# Substitutions in an antibody Fv against a thymidylate kinase-like protein

The target, a thymidylate kinase-like domain-containing protein from the Parcubacteria group: MLIVIDGIDGTGKTTQTEYLIKNLKKAGYAVETLDFPHYQNFFGQMVRQYLAGEFGNIDQVDPHLATMLYALDRWQTKNKIQKWLKQKKVVVLARYTTANLIHQAIKVPASKRADFQNWIENLEYEILGLPKPDLVVCLYLPARMAYTLITKRGRPKDIHEADIMHLNAAANQALKLCRQHKTWRLLRCHRGNTILSREEVAKQLWRLTAPFI

The starting Fv: VH: DVQLQESGPSLVKPSQTLSLTCSVTGDSISSGSWSWIRKFPGNRLEYMGYVSSFGYTDYNPSLKSRISITRDTSKNQYYLDLNSVTTEDTATYYCANYYLAYWGQGTLVTVSA VL: DIVLTQSPATLSVTPGNSVSLSCRASQSEEIEVHWYQQKSHESPRLLIKFTIFLQSGIPSRFSGSGSGTDFTLSINSVETEDFGMYFCQQVNDDPYTFGGGTKLEIK

Co-folded model of the target and the binder:
Amino acid sequence: MLIVIDGIDGTGKTTQTEYLIKNLKKAGYAVETLDFPHYQNFFGQMVRQYLAGEFGNIDQVDPHLATMLYALDRWQTKNKIQKWLKQKKVVVLARYTTANLIHQAIKVPASKRADFQNWIENLEYEILGLPKPDLVVCLYLPARMAYTLITKRGRPKDIHEADIMHLNAAANQALKLCRQHKTWRLLRCHRGNTILSREEVAKQLWRLTAPFI
Amino acid sequence: DVQLQESGPSLVKPSQTLSLTCSVTGDSISSGSWSWIRKFPGNRLEYMGYVSSFGYTDYNPSLKSRISITRDTSKNQYYLDLNSVTTEDTATYYCANYYLAYWGQGTLVTVSA
Amino acid sequence: DIVLTQSPATLSVTPGNSVSLSCRASQSEEIEVHWYQQKSHESPRLLIKFTIFLQSGIPSRFSGSGSGTDFTLSINSVETEDFGMYFCQQVNDDPYTFGGGTKLEIK
């Protein structure tokens, strides 16, 4: 069982992944996890260099190149993930191929985005042979709320977290992907103008995931 | 600070191509995305499309077969071509950055026989 | 396409009074809006981005609010330079449609 937690920056993906793992273990499942990018890997180091501007200004790097770097970072862990799945473990990933579908796809115009998504899926799943998720849960906040939370934490080095325009595009893409794919579920981390507590989001995350295990 | 200036003809005949230039100063057009917007008589605004920092374009579907947005990074200019114009294309045309924080002054283009 | 309905079409106000301008979206999903001012013979000027964030250089008497599909531009203590057209724009789905505008005029 391969479960992916993704979503826009500021939604607490890491915290929610930890809550889900705790609940799965409490329910008696053997659980394994990874977070991406995996910066210890060769291609994870290349992703770090990309984010640091070593391949030029981030805005000037073709999204196909960025996509390939992230995909190859994941490819380096493919055999480990496949082994865990063959062992019948529940694998919970914080970000996966889904991050390319959200964050790289929004760098191309909407009219070309479907073709780019197909290219990403072919690269990750067919060419590189990465396993497809059984469930993707996208943590969602409106861009105005995510931006407010990120700016309270200070400016992170990741260029995607500080840009409200990027946050809005990513949020809209996640909504679209959840409409397009039956294995994707949207989890709203807010109610109206109120941000839900970490515990309430975790409770809803469990409700979304429990039927699939 | 970023400044944008439209230039081109003020009168175009039906069935011809409307061609406009936007000159950008204060920023490199290769580092951002750049838009065209028009305002019809009667105060209706229409987003026409943009060209991205990577040279990709996206167009309003209502214009998709007639519109082309291109750029020349060596001149720091980007362009609008609108083919097969009719009198319904009479409008004030604005260039602007992608987020519409910086606008040109606008240029009125009249389509008339 | 997302249709934005602005109301009222015209709003007459005495300088010094406060006003609220409405923008409503045709769909049920949440969106974000920008607000623009356009005075006669001028280009549109961005006032509010992403529903609530005041653009740099815009006076603090302007504010934005709303959520979901209902949005408001508020002007506290209208000044004579505030008269003109006001437009909302949705920034979620292509094409990035504009509302039909509200004319703010002196009473």

The site has two regions. In the first, CDR-H2 lies against the target's Gln60 to Pro63 and Val108 to Ser111. In the second, mainly the light chain meets a helical surface bearing Arg144, Tyr147, Ile164, Met165, Asn168, Asn172 and Arg179. Binder residues are labelled VH or VL and numbered sequentially along each chain; unlabelled residues belong to the target.

All structures and binding outcomes here are computed, and none has been measured. Each mutant is built on the incumbent, the best design so far, and compared with it.

## 1. VH p.Tyr99Ser

VH Tyr99, in CDR-H3, rests against Met165. As far as binding goes, replacing it with serine is predicted to be beneficial, and the mutant becomes the incumbent.

The serine retains Met165 and both touches and hydrogen-bonds to Glu161, while VL Lys49 and VL Phe53 reach Ile159. Removing the bulky ring may let the neighbouring surfaces settle together.

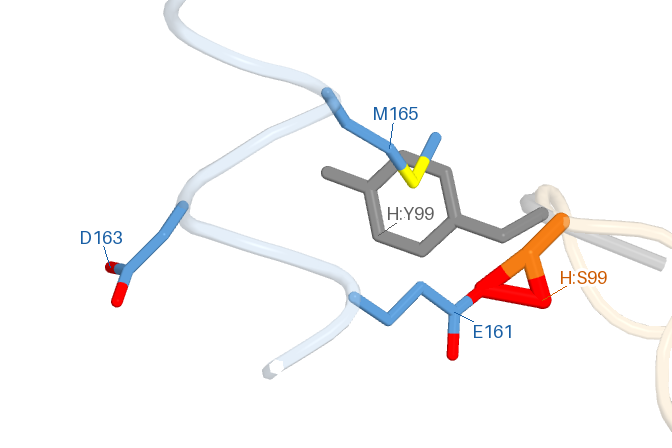
VH p.Tyr99Ser beside Glu161, Asp163 and Met165, with the old side chain gray, the new one orange and target residues blue. In every panel, a dashed line is a polar contact in that particular model; a bond that most other predictions lack is treated as absent in the text.

## 2. VL p.Asn92Ser

VL Asn92, in CDR-L3, lies against Asn172 and hydrogen-bonds to it through both backbone and side chain. Given serine here, the mutant is expected to surpass the incumbent in binding, and it takes over.

Only the backbone bond survives. Elsewhere, VL Asp94 picks up Ala110 and VH Tyr56 loses Val108. The amide appears dispensable, but these contacts do not explain the gain.

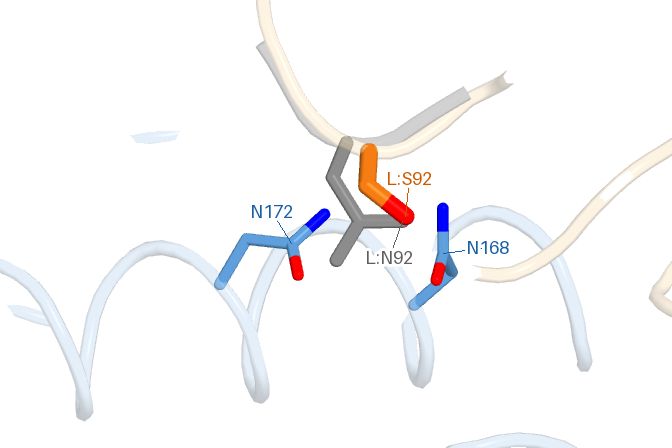
VL p.Asn92Ser with target Asn168 and Asn172.

## 3. VH p.Tyr56Asn

VH Tyr56, in CDR-H2, hydrogen-bonds to Asp62 and leans on Pro63 and Pro109. Following substitution by asparagine, the Fv is predicted to bind about as strongly as before, so the incumbent stays.

The shorter side chain merely grazes Pro109. The tyrosine's contacts seem to contribute little on balance, perhaps because water serves its hydroxyl as well as Asp62 does.

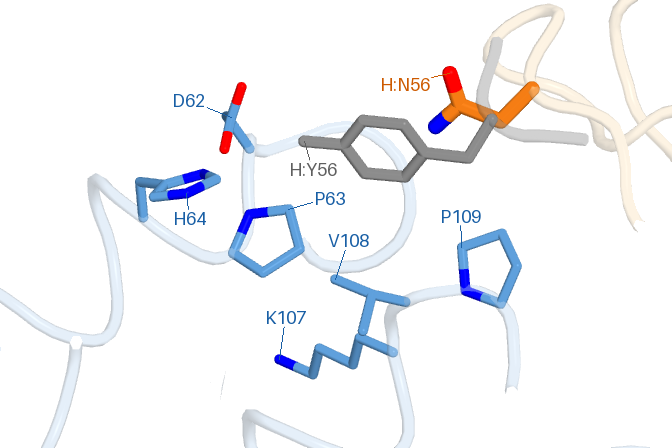
VH p.Tyr56Asn with target Asp62 to His64 and Lys107 to Pro109.

## 4. VH p.Tyr56Pro

The same tyrosine, with its contacts to Asp62, Pro63 and Pro109, now becomes proline. For predicted binding, the substitution is roughly neutral and is not retained.

Proline sits against Pro109 alone. Since a polar amide and a rigid nonpolar ring both serve, the position looks permissive.

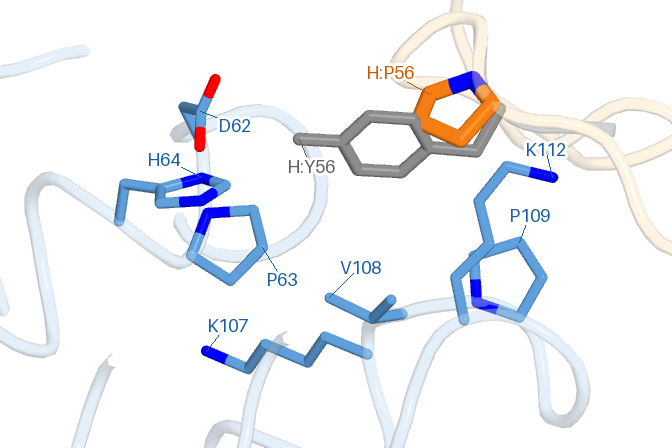
VH p.Tyr56Pro with target Asp62 to His64, Lys107 to Pro109 and Lys112.

## 5. VL p.Val91Leu

VL Val91, in CDR-L3, hydrogen-bonds through its backbone to Asn168. With leucine in its place, the mutant is expected to bind about as well as the incumbent, which stands.

The backbone now bonds to Asn172 as well, and VL Phe53 trades Tyr147 for Arg155 and Pro156. Either aliphatic residue can supply main-chain bonds, which may be why the exchange matters little.

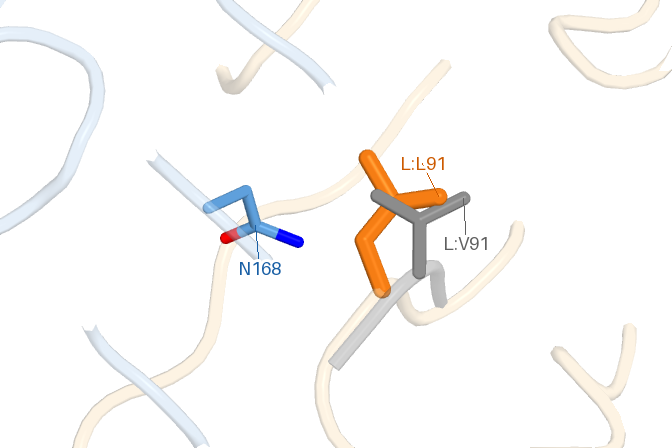
VL p.Val91Leu with target Asn168.

## 6. VH p.Phe54Tyr and VL p.Glu30Asp

VH Phe54, in CDR-H2, lies along Asp59 to Pro63. VL Glu30, in CDR-L1, contacts Tyr140 and Leu175 and forms a salt bridge with Arg188. Following their replacement by tyrosine and aspartate, respectively, the Fv is predicted to bind more weakly, and the pair is discarded.

The tyrosine preserves the packing and adds hydrogen bonds to the backbone of Ile58, Asp59 and Val61. The aspartate holds Leu175 and Arg188 but loses Tyr140. This mutant alone cannot assign the loss to either substitution.

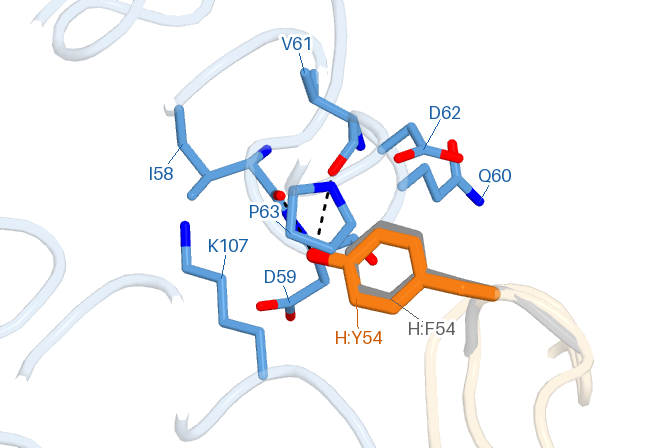
VH p.Phe54Tyr with target Ile58 to Pro63 and Lys107.

## 7. VH p.Phe54Tyr

Here VH Phe54, on the Asp59 to Pro63 stretch, becomes tyrosine with no other change. In terms of binding, the substitution is computed to be detrimental, and phenylalanine remains.

The same new hydrogen bonds appear, so the hydroxyl is unfavourable despite finding partners. Stripping water from it and from the target's backbone may cost more than those bonds return.

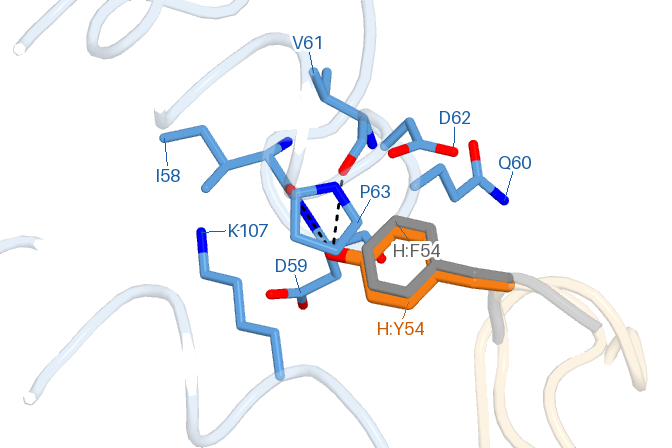
VH p.Phe54Tyr on its own, with target Ile58 to Pro63 and Lys107.

## 8. VH p.Ser30Asn and VL p.Ile31Phe

VH Ser30, in CDR-H1, only brushes Gln60, and VL Ile31, in CDR-L1, is similarly marginal to Arg144. Given asparagine and phenylalanine, respectively, the mutant is expected roughly to equal the incumbent in binding. Neither is carried forward.

Both new residues remain at the fringe, where extra bulk apparently finds little to engage.

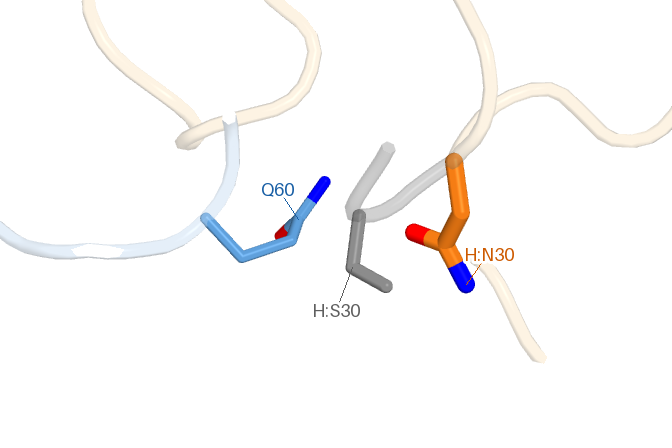
VH p.Ser30Asn with target Gln60.

## 9. VL p.Val91Leu and VL p.Asp94Glu

In CDR-L3, the backbone of VL Val91 bonds to Asn168, and VL Asp94 rests on Ala110. Following the change to leucine and glutamate, the Fv is predicted to bind more strongly, and both enter the incumbent.

The leucine's backbone again adds Asn172. The glutamate retains Ala110 and forms a salt bridge with Arg113, plausibly because its extra methylene brings the carboxylate within reach. Leucine alone was neutral in mutant 5, which points to the glutamate, at least when leucine accompanies it.

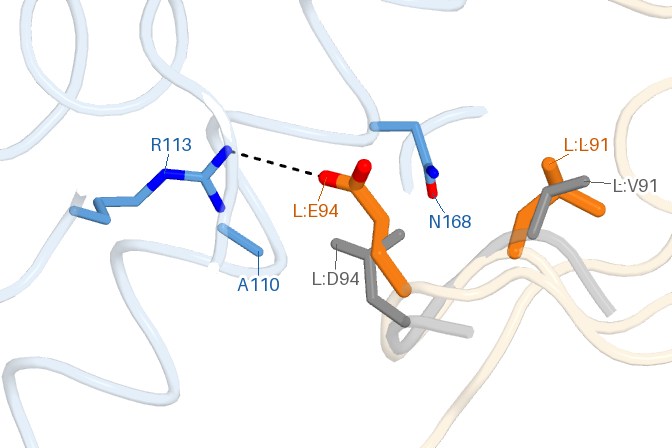
VL p.Val91Leu and VL p.Asp94Glu with target Ala110, Arg113 and Asn168.

## 10. VL p.Glu30Asp

In the current incumbent, VL Glu30 pairs with Arg188 and hydrogen-bonds to His190. As far as binding goes, shortening it to aspartate is predicted to be severely detrimental, so glutamate stays.

The mutant yields no reliable model of the complex, leaving no new contacts to interpret. Side-chain length may matter, but aspartate did reach Arg188 in mutant 6, so a broken salt bridge cannot be assumed.

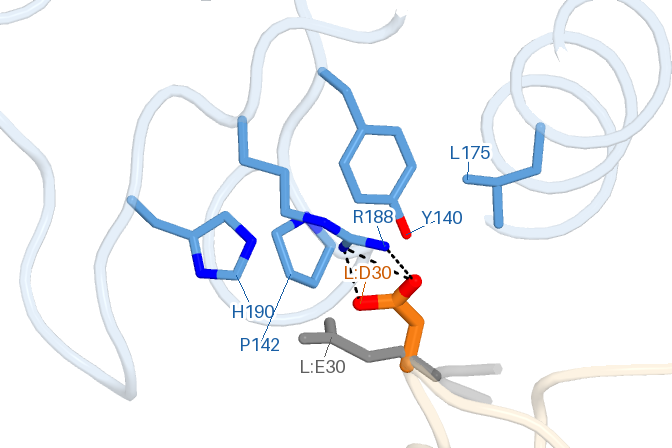
VL p.Glu30Asp with target Tyr140, Pro142, Leu175, Arg188 and His190.

## 11. VL p.Phe53Tyr

VL Phe53, in CDR-L2, nestles among Arg144, Tyr147, Arg155, Pro156, Ile159 and Ile164. Given tyrosine here, the mutant is expected to fall far short of the incumbent in binding and is set aside.

The Fv moves on the target, leaving the tyrosine against Thr148. VH Ser33 gains Asp163 and Met165, but VH Phe54 loses Asp59 to Val61. A hydroxyl probably fits poorly in this snug, largely nonpolar niche, and the disturbance spreads to the other chain.

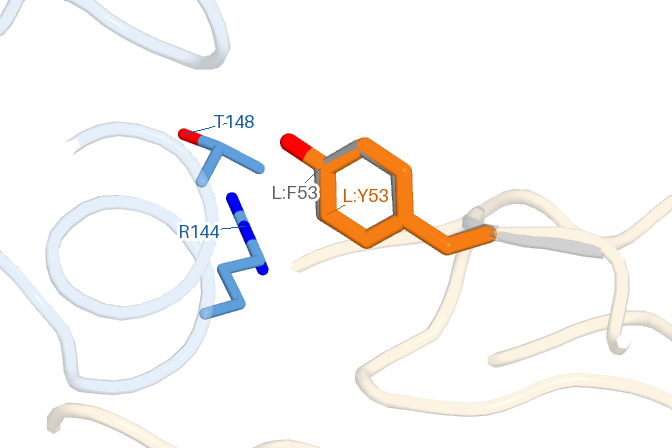
VL p.Phe53Tyr with target Arg144 and Thr148, the old binder laid onto the new pose.

## 12. VH p.Ser99Glu

VH Ser99 hydrogen-bonds to Glu161 and touches both it and Met165. Following substitution by glutamate, predicted binding is about as strong as before, and serine is retained.

The glutamate contacts only Met165, while VL Lys49 loses Ile159 and VL Ile52 and VL Phe53 lose Arg155. The bond to Glu161 thus seems inessential, suggesting that mutant 1 owes more to shedding the aromatic ring.

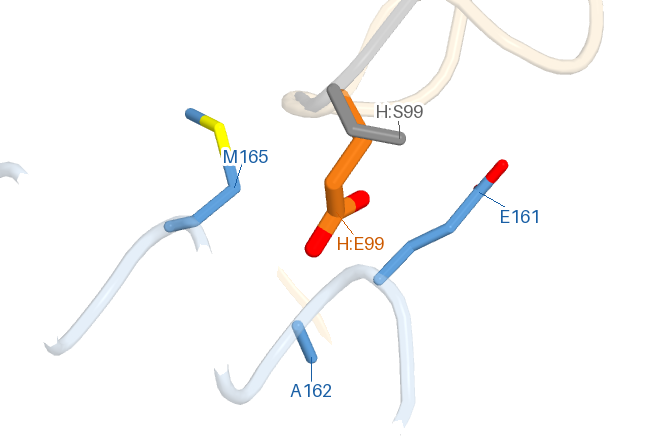
VH p.Ser99Glu with target Glu161, Ala162 and Met165.

## 13. VH p.Asp58Gly

VH Asp58, in CDR-H2, abuts Pro109 and hydrogen-bonds to Ser111 and the backbone of Ala110. For binding the target, changing it to glycine is predicted to be beneficial, giving a new incumbent.

Glycine scarcely meets Pro109, but its neighbours adjust: VH Ser53 reaches Asp59, VH Phe54 exchanges Asp62 for Lys107, and VH Tyr56 bonds to His64. VL Glu30 loses its bond to His190. Removing a partly buried charge, or freeing the backbone, may let CDR-H2 seat better.

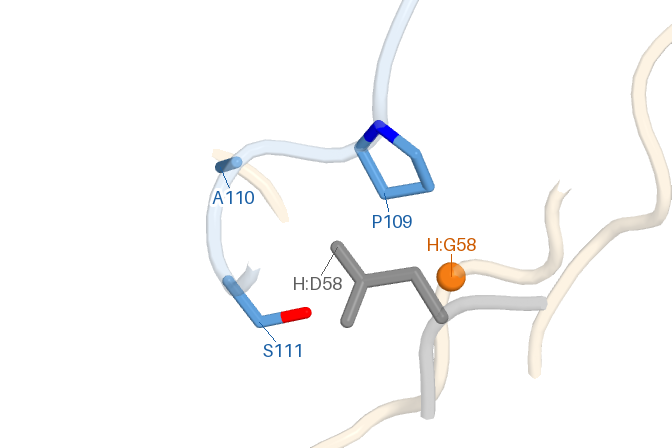
VH p.Asp58Gly with target Pro109, Ala110 and Ser111.

## 14. VH p.Ser52Asn and VL p.Phe50Leu

VH Ser52, in CDR-H2, hardly reaches Lys107, while VL Phe50, in CDR-L2, lies on Ile164, Met165 and Asn168. Given asparagine and leucine, respectively, the mutant is expected to outdo the incumbent in binding, and both are adopted.

The asparagine hydrogen-bonds to the backbone of Lys107. The leucine gives up Met165, retains Ile164 and Asn168, and adds Ala143, Arg144 and Tyr147, as though its branched shape fits better between the helices. Neither is tested alone, so the credit cannot be divided.

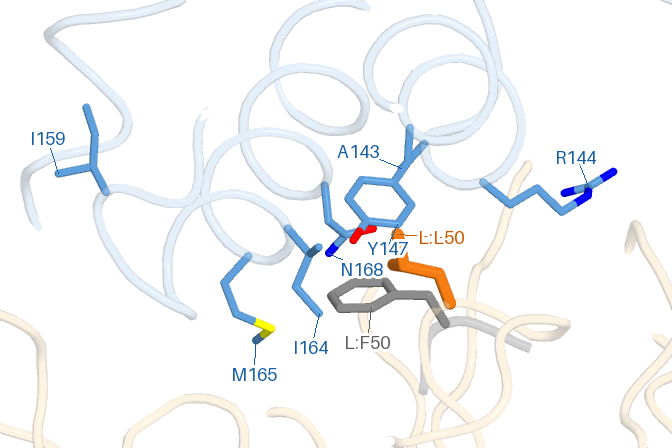
VL p.Phe50Leu with target Ala143, Arg144, Tyr147, Ile159, Ile164, Met165 and Asn168.

## The final design and what the target favours

Mutant 14 is the best design overall: VH: DVQLQESGPSLVKPSQTLSLTCSVTGDSISSGSWSWIRKFPGNRLEYMGYVNSFGYTGYNPSLKSRISITRDTSKNQYYLDLNSVTTEDTATYYCANYSLAYWGQGTLVTVSA VL: DIVLTQSPATLSVTPGNSVSLSCRASQSEEIEVHWYQQKSHESPRLLIKLTIFLQSGIPSRFSGSGSGTDFTLSINSVETEDFGMYFCQQLSDEPYTFGGGTKLEIK

It carries VH p.Ser52Asn, p.Asp58Gly and p.Tyr99Ser, with VL p.Phe50Leu, p.Val91Leu, p.Asn92Ser and p.Asp94Glu. Its interface is modelled with confidence, and it is predicted to bind far better than the starting Fv.

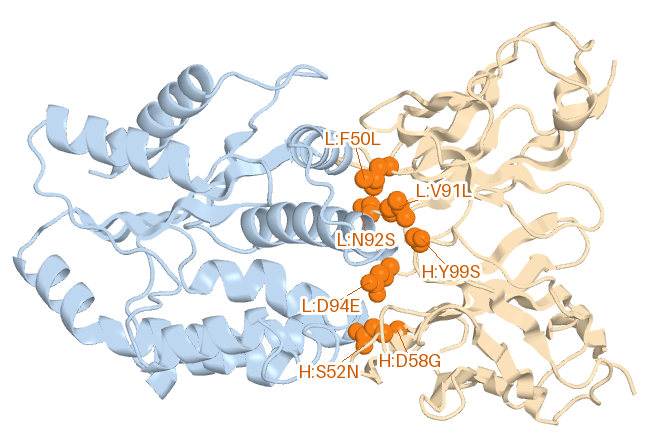
The final complex, with the target pale blue, the binder pale orange and side chains that differ from the start as orange spheres.

The predictions favour phenylalanine at VH 54, along Asp59 to Pro63, and at VL 53, against Arg144 and Tyr147. They also favour acidic side chains facing the target's arginines, notably glutamate at VL 30 for Arg188 and at VL 94 for Arg113. VL Glu29 and VL Glu32 pair with Arg179 and Arg144, although neither is varied.

Small residues are preferred at VH 58 and VL 92, and a nonaromatic one at VH 99. The CDR-L3 backbone engages Asn168 and Asn172. Asparagine at VH 52 and leucine at VL 50 are supported only as a pair, while VH 56 and VL 91 tolerate the alternatives tried.

The predictions argue against adding a hydroxyl to VH Phe54 or VL Phe53, shortening VL Glu30, and judging a substitution by its hydrogen bonds alone.